# Shaping an antibody against a bacterial A/B barrel protein

The target is a bacterial stress-response A/B barrel domain-containing protein. Its site is a largely helical surface, where alanines and larger hydrophobic side chains lie among charged residues and prolines.

Target sequence: MIRHILLIAFKAGTQADDIAAVRAAFLDIPARVNGVVAVEWGQNDSPWGRAEGFTHSVLMTFADEAARQRYLPHPDHEALKAIFRPVLDRIIVLDYTLQAKDAVSL

The binder is an antibody Fv, which starts as: VH: EVTLKESGPALVKPTQTLTLTCTFSGFSSTDSFFIVGWIRQPPGKALEWLANIFGGNLKAYNPSLKNRLTISKDTSKNQVVLTMTNMDPVDTATYYCARLGAPALDVWGQGTMVTVSS VL: DIQMTQSPSSLSASVGDRVTITCLASEDIDDDLAWYQQKPGKAPKLLIYAADYLQSGVPSRFSGSGSGTDYTLTISSLQPEDFATYYCQQYYDYPYTFGGGTKVEIK

Co-folded model of the target and the binder:
């Protein structure tokens, strides 16, 4: 399992309907790209005051490295970027491979 | 099969508003990955991108023309509509609609010639 | 805006010749480049996307290469039906921009 984490800041004046269109495209990725097993979308509600202007996050999970490698050049990944770029101000991307020793489930 | 076809007036007078309709088939405007764009080409000149419309009514406009352009879609009719205000003779061109298939403009309409003249 | 400079503006060649057309972007476009063929009175037709991927149904004599700011379309053995104008286009950032075109004439 590979976690692919995006922190998103939208351009000033981006409307709620525009954000909803980006959200819909991200949430459709698992149905379009083999090996993307989960996508989560979240609006930042952290009370800590440390968001640095980022307002939203996407957590995408790849089944394995082969799935991530299929996603990178995938036409629907490129289409997602075309949908996202008109409203994107800043993005931070962090990936890690999940290891059993690095997780605890209750 | 994916197809697109442009329709609208062949002749427009200066200062009038141009309305062009793109009728498409073979794909859905309710798809979250729906992208249709408009491109124009003055006679003997290069192509110019005008606007895109996406799923969920997200839009992108060429900033050089943004105050003159409006793009919309009618899901029930499988249509995308471009409106361009304050037409001028320099806007004389063939106007195309095209699908932006990932990652490029992979299916084009035949184009419609619009002449702006007194 | 990303400027696309295409050269040459025109060329003449014989059937069977190798033809190259170049496209220079004003900044790195990360291989987000397409090539189109346009015949007189017709809509453009996509040939190449992502700098070097051949669109389905396009003859294998067409190929793309390059990276960063410098891109090339090659026709390995020019055919009579290749008489057309060719355009490059970047889709890295909005607004999308096209090169000025290269008119290819067959001798």
């Amino acid at each position: 399992m590979i976690r692919h984490i995006l922190l998103i800041a939208f351009k000033a004046g981006t409307q709620a309907d525009d954000i909803a269109a980006v959200r819909a495209a991200f949430l459709d990725i698992p149905a379009r790209v083999n090996g993307v097993v989960a996508v989560e979308w979240g609006q930042n509600d952290s009370p800590w005051g440390r968001a640095e202007g980022f307002t939203h996050s996407v957590l995408m999970t790849f089944a394995d490295e082969a799935a991530r490698q299929r996603y990178l050049p995938h036409p629907d990944h490129e289409a997602l970027k075309a949908i996202f770029r008109p409203v994107l101000d800043r993005i931070i991307v962090l990936d890690y491979t999940l290891q059993a020793k690095d997780a605890v489930s209750l | 099969e994916v197809t697109l076809k442009e329709s609208g007036p062949a002749l427009v007078k200066p200062t009038q508003t141009l309305t062009l309709t793109c009728t498409f088939s073979g794909f859905s405007s309710t798809d979250s990955f729906f992208i249709v764009g408009w491109i124009r080409q003055p006679p003997g000149k290069a192509l110019e991108w005008l606007a895109n419309i996406f799923g969920g009514n997200l839009k992108a406009y060429n900033p050089s023309l943004k105050n003159r352009l409006t793009i919309s879609k009618d899901t029930s009719k499988n249509q995308v509509v471009l409106t361009m205000t304050n037409m001028d003779p320099v806007d004389t061109a063939t106007y195309y609609c095209a699908r932006l298939g990932a990652p490029a403009l992979d299916v084009w309409g035949q184009g419609t010639m619009v002449t702006v003249s007194s | 805006d990303i400027q696309m400079t295409q050269s040459p503006s025109s060329l003449s060649a014989s059937v069977g010749d190798r033809v190259t057309i170049t496209c220079l972007a004003s900044e790195d476009i990360d291989d987000d480049l397409a090539w189109y063929q346009q015949k007189p009175g017709k809509a453009p037709k996509l040939l190449i996307y992502a700098a070097d991927y051949l669109q389905s149904g396009v003859p294998s004599r067409f190929s793309g290469s390059g990276s960063g700011t410098d891109y090339t379309l090659t026709i390995s053995s020019l055919q009579p039906e290749d008489f057309a104008t060719y355009y490059c286009q970047q889709y890295y950032d909005y607004p999308y921009t096209f090169g000025g075109g290269t008119k290819v004439e067959i001798k």

All structures and binding outcomes described here are computed, not measured. Residues are numbered sequentially along each chain, not by an antibody convention. Each design mutates the incumbent, the best design so far.

## The first two heavy-chain loops

Design 1 combines heavy-chain F33S and L58Y and underperforms the starting antibody by a wide margin in silico. Heavy-chain Phe33, in CDR-H1, originally nestles among target Ala25, Ile29, Arg32, Asp76, Ala79, Leu80 and Ile83, while Leu58 in CDR-H2 meets target Asp18 and Ile83. The variant cannot be placed reliably, so its contacts are unknown. Serine probably leaves a hydrophobic pocket empty, although either mutation could be responsible.

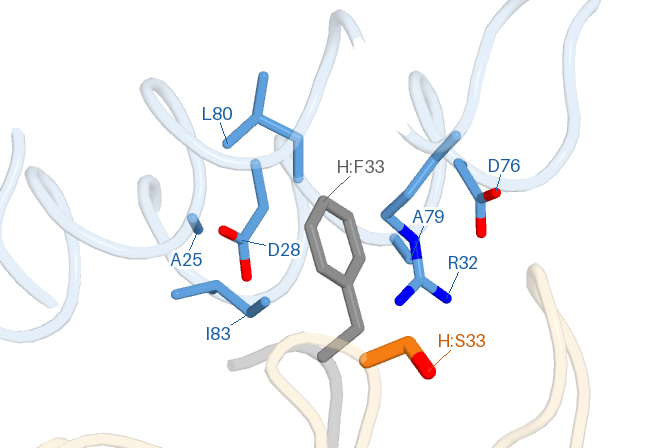
Heavy-chain F33S is laid onto the starting pose, with the old side chain gray, the new one orange and target residues, including Ala25, Leu80 and Ile83, blue. Only one of the repeated predictions is pictured each time, with dashes for its possible hydrogen bonds; a bond that most other predictions lack is treated as absent in the text.

With heavy-chain G55P in design 2, predicted affinity decreases. The CDR-H2 glycine only grazes target Ala21, whereas proline rests against target Ile83. Heavy-chain Leu58 trades Ile83 for target Pro86 and Val87, and heavy-chain Ala60 loses Pro86. The rigid ring may buy its contact by distorting the loop.

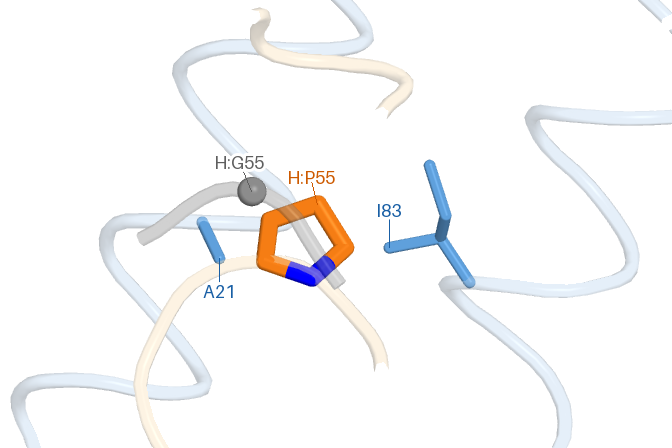
Heavy-chain G55P is shown with target Ala21 and Ile83.

Design 3, heavy-chain G56D with light-chain D93E, is predicted to destabilize the complex greatly. Beforehand, the CDR-H2 glycine skims target Asp17 and Ala21, and the CDR-L3 aspartate skims target Arg85. No dependable binding geometry emerges afterward. A new carboxylate near target Asp17 could be repelled, but the pair does not isolate that effect.

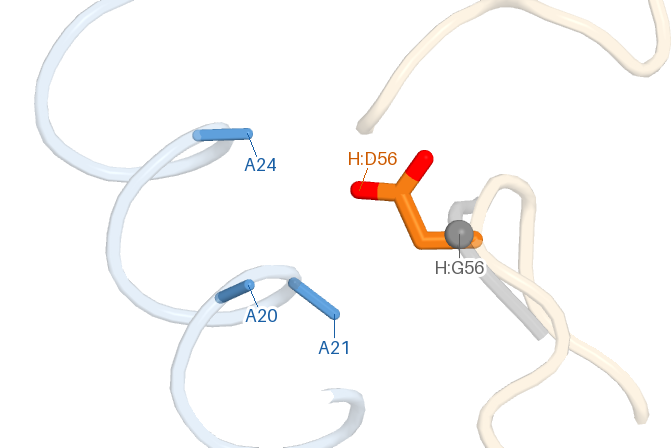
Heavy-chain G56D appears beside target Ala20, Ala21 and Ala24.

## The light chain and CDR-H3

Predicted affinity decreases sharply with light-chain D32Y in design 4. The CDR-L1 aspartate sits near target Glu78, so removing its charge might seem helpful, yet the tyrosine variant has no trustworthy placement. That repulsion cannot explain the result. Perhaps the ring is too bulky, or the aspartate complements nearby positive charges.

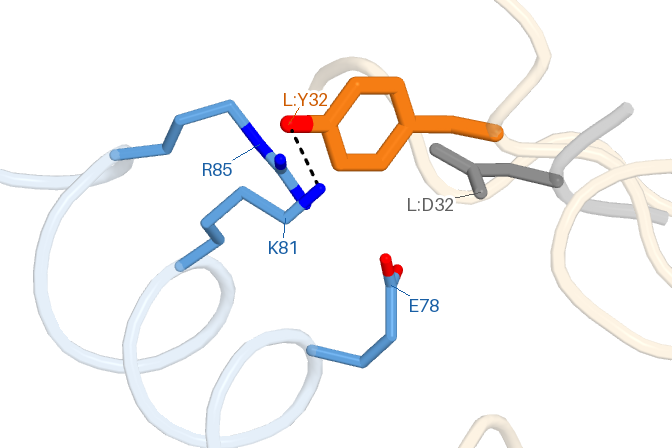
Light-chain D32Y is drawn with target Glu78, Lys81 and Arg85.

Design 5 carries heavy-chain A102S and A104D and outperforms the incumbent in silico. In CDR-H3, Ala102 lies against target Pro75, while its serine replacement only brushes Pro75, Asp76 and Ala79. Heavy-chain position 104, previously unengaged, takes over the packing against Pro75. Heavy-chain Pro103 also reaches that proline, heavy-chain Gly101 gains a backbone hydrogen bond with target Ala79, and light-chain Tyr49 meets target Glu78. The loop seems to settle more closely, though neither mutation can be credited alone. Both are carried forward.

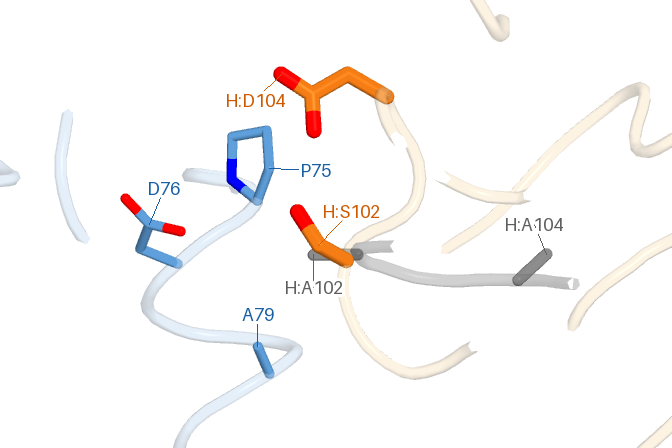
Heavy-chain A102S and A104D are shown with target Pro75, Asp76 and Ala79.

## The edges of the site

Design 6 pairs heavy-chain A60Y with light-chain Y92W and underperforms in silico. In CDR-H2, tyrosine contacts target Pro86 as alanine does, and in CDR-L3, tryptophan turns a glancing contact with target Arg85 into packing. However, heavy-chain Phe54 loses Pro86, heavy-chain Leu58 loses target Ile83, and light-chain Tyr91 loses its backbone hydrogen bond to Arg85. The added bulk may displace these neighbours.

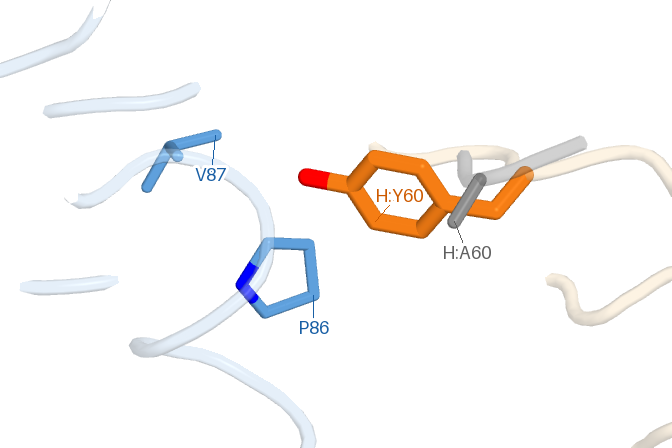
Heavy-chain A60Y appears with target Pro86 and Val87.

Heavy-chain S32K and light-chain Y49V, in design 7, are predicted to destabilize the complex. The CDR-H1 lysine keeps contact with target Ala24 and replaces serine's hydrogen bond to target Asp28 with a salt bridge. The framework valine gives up tyrosine's hydrogen bond to the target Pro73 backbone and its contact with Glu78. Heavy-chain Phe33 also leaves target Ile83, and heavy-chain Gly101 loses its hydrogen bond. Such losses plausibly outweigh the new charge pair.

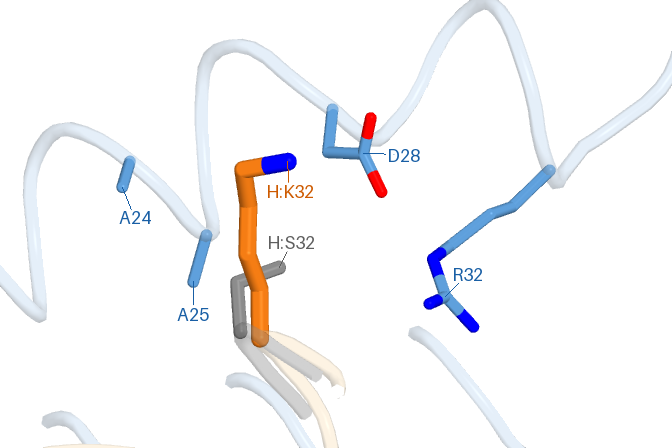
Heavy-chain S32K is drawn with target Ala24, Ala25, Asp28 and Arg32.

With heavy-chain L105K in design 8, predicted affinity increases. The CDR-H3 leucine has no lasting target partner, but the long, positive lysine forms a salt bridge with target Asp76. This appears to compensate for heavy-chain Asp104 approaching the same acid and for light-chain Tyr49 leaving target Glu78. The mutation joins the incumbent.

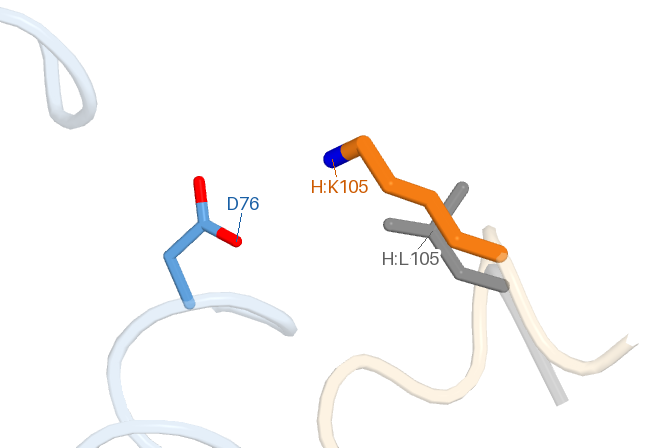
Heavy-chain L105K is shown with target Asp76.

## The central helices and their surroundings

Design 9, heavy-chain F54T with light-chain Y49F, underperforms the incumbent in silico. The CDR-H2 phenylalanine covers target Ala82, Ile83 and Pro86, while threonine scarcely reaches Ile83. Light-chain position 49 makes only faint contact either way. Target Arg85 gains light-chain Tyr92 but loses light-chain Tyr91 and Tyr94. Uncovering the hydrophobic patch is a likely cost, though it is not tested separately.

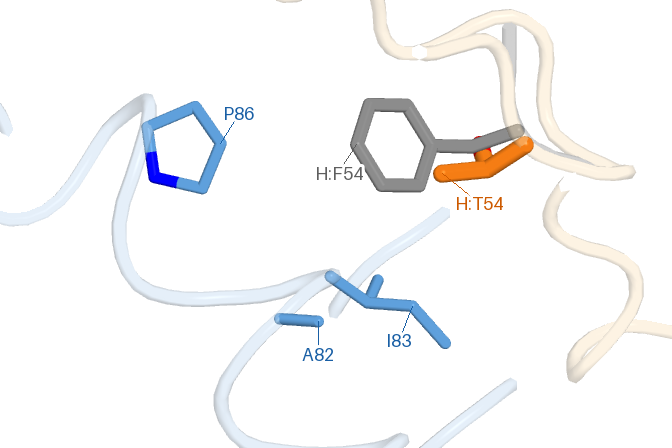
Heavy-chain F54T appears with target Ala82, Ile83 and Pro86.

Design 10 introduces heavy-chain F33L and K105Y, and predicted affinity decreases steeply. Leucine keeps part of the phenylalanine's footprint but loses target Ile29, Ala79 and Leu80. Tyrosine forfeits the salt bridge to target Asp76 and finds no replacement. Poorer pocket filling and lost charge pairing may both contribute.

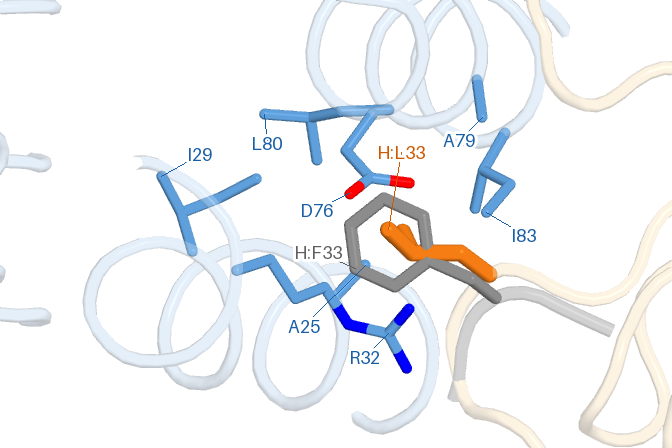
Heavy-chain F33L is drawn among target residues including Ile29, Ala79 and Leu80.

Heavy-chain G101P and light-chain Y94T, in design 11, are predicted to destabilize the complex severely. The CDR-H3 glycine lies loosely along target Pro75, Glu78, Ala79 and Ala82, whereas proline presses against Ala82. In CDR-L3, threonine retains target Pro86 but loses tyrosine's contact with Arg85 and its hydrogen bond to the Ala82 backbone. Heavy-chain Ser102 also loses its hold on target Pro75 and Asp76. A stiffer loop and a shorter side chain are both plausible causes.

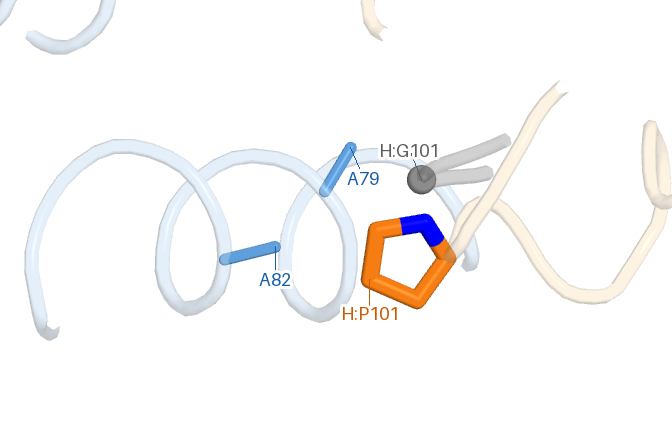
Heavy-chain G101P is shown with target Ala79 and Ala82.

Design 12, heavy-chain F33V alone, greatly underperforms in silico. Of the pocket that phenylalanine fills, valine reaches only target Ala79. The disruption spreads: heavy-chain Asp31 loses its salt bridge to target Arg32, heavy-chain Ser32 leaves target Ala24, and heavy-chain Ser102 loses its hydrogen bond to target Asp76. This suggests that the ring both fills the pocket and positions the surrounding loops.

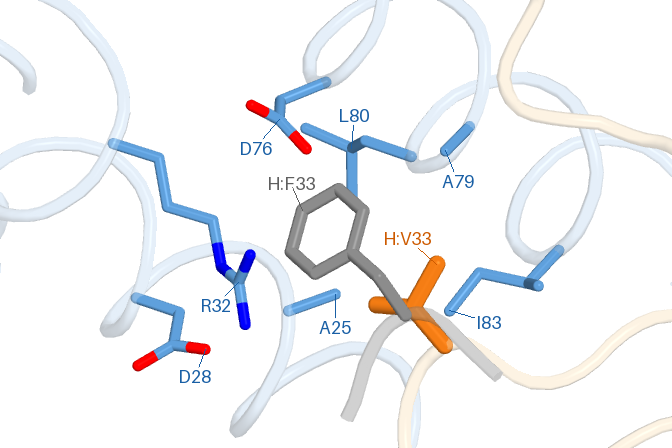
Heavy-chain F33V appears among target residues including Arg32, Ala79 and Ile83.

Predicted affinity decreases with heavy-chain D31E in design 13. The CDR-H1 aspartate pairs with target Arg32 despite lying near target Asp28, while glutamate makes no persistent contact. The charge is identical, so the extra methylene probably puts the carboxylate out of position.

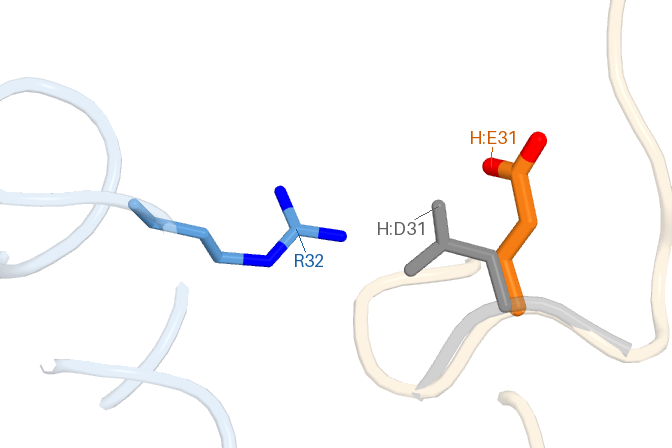
Heavy-chain D31E is drawn with target Arg32.

Design 14 combines heavy-chain F33L and P103L and is predicted to destabilize the complex. Leu33 misses target Ile29 and Leu80, and Leu103 in CDR-H3 keeps target Glu78 but loses Pro75. The setback is smaller than in design 10, perhaps because heavy-chain Lys105 remains, but neither design isolates F33L.

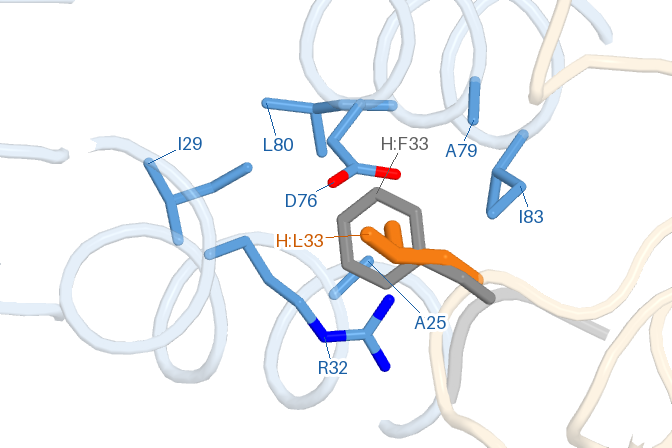
Heavy-chain F33L is shown among target residues including Ala25, Ile29 and Leu80.

Design 15 combines heavy-chain G55A and light-chain Y53M and is predicted to stabilize the complex. Alanine, like glycine, only grazes target Ala21, and the CDR-L2 methionine gives up tyrosine's contact with target Pro73. The gains lie elsewhere: heavy-chain Leu58 meets target Ala21, while light-chain Tyr49 and Tyr91 meet target Pro75 and Glu78, respectively. The mutated residues' own contacts do not explain the result, which may reflect a small shift in how the antibody sits. Both mutations are kept.

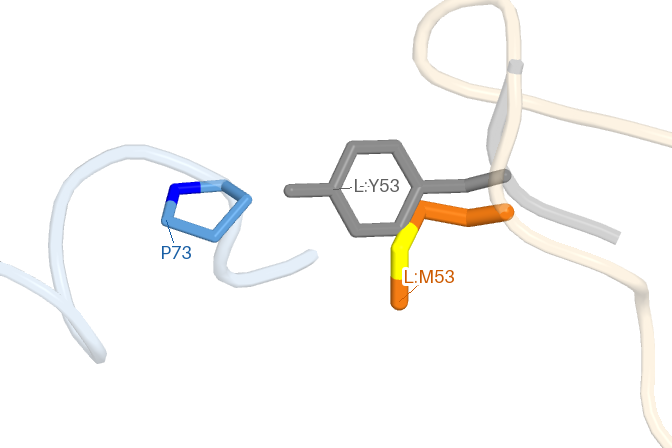
Light-chain Y53M appears with target Pro73.

## The whole interface

Design 15 is the best overall and far outperforms the starting antibody in silico. It carries heavy-chain G55A, A102S, A104D and L105K, plus light-chain Y53M.

Final sequence: VH: EVTLKESGPALVKPTQTLTLTCTFSGFSSTDSFFIVGWIRQPPGKALEWLANIFAGNLKAYNPSLKNRLTISKDTSKNQVVLTMTNMDPVDTATYYCARLGSPDKDVWGQGTMVTVSS VL: DIQMTQSPSSLSASVGDRVTITCLASEDIDDDLAWYQQKPGKAPKLLIYAADMLQSGVPSRFSGSGSGTDYTLTISSLQPEDFATYYCQQYYDYPYTFGGGTKVEIK

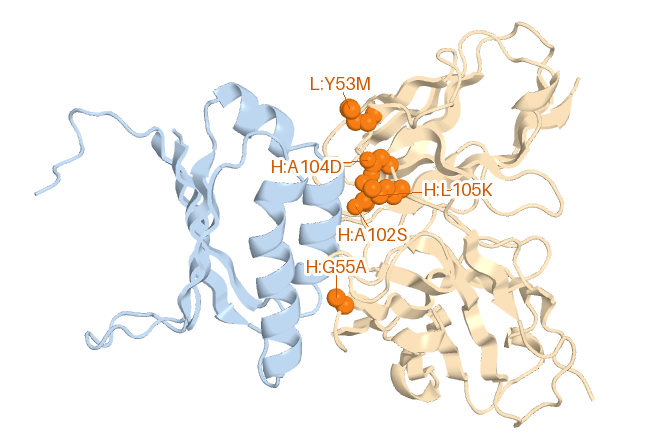
The final complex shows the target in pale blue and the binder in pale orange, with mutated side chains as orange spheres.

The predictions favor an aromatic anchor at heavy-chain position 33, reaching target Ile29 and Leu80. Beside it, they favor heavy-chain Phe54 over target Ala82, Ile83 and Pro86, and light-chain Tyr94 hydrogen-bonded to the Ala82 backbone, although the evidence for these two comes from paired mutations.

Around this core, they favor well-placed charges: heavy-chain Asp31 for target Arg32, and light-chain Asp32, which pairs with target Lys81 and Arg85 in the final model. Lysine is preferred at heavy-chain position 105, though its salt bridge to target Asp76 is not among the final contacts. In CDR-H3, the favored arrangement has Gly101 against the target Ala79 backbone, with Ser102, Pro103 and Asp104 gathered around target Pro75.

The predictions argue against shrinking the anchor, lengthening heavy-chain Asp31, replacing light-chain Asp32 with tyrosine, or putting proline at heavy-chain position 55. Paired mutations also caution against proline at heavy-chain position 101, an acid at heavy-chain position 56, and added bulk near target Arg85 and Pro86.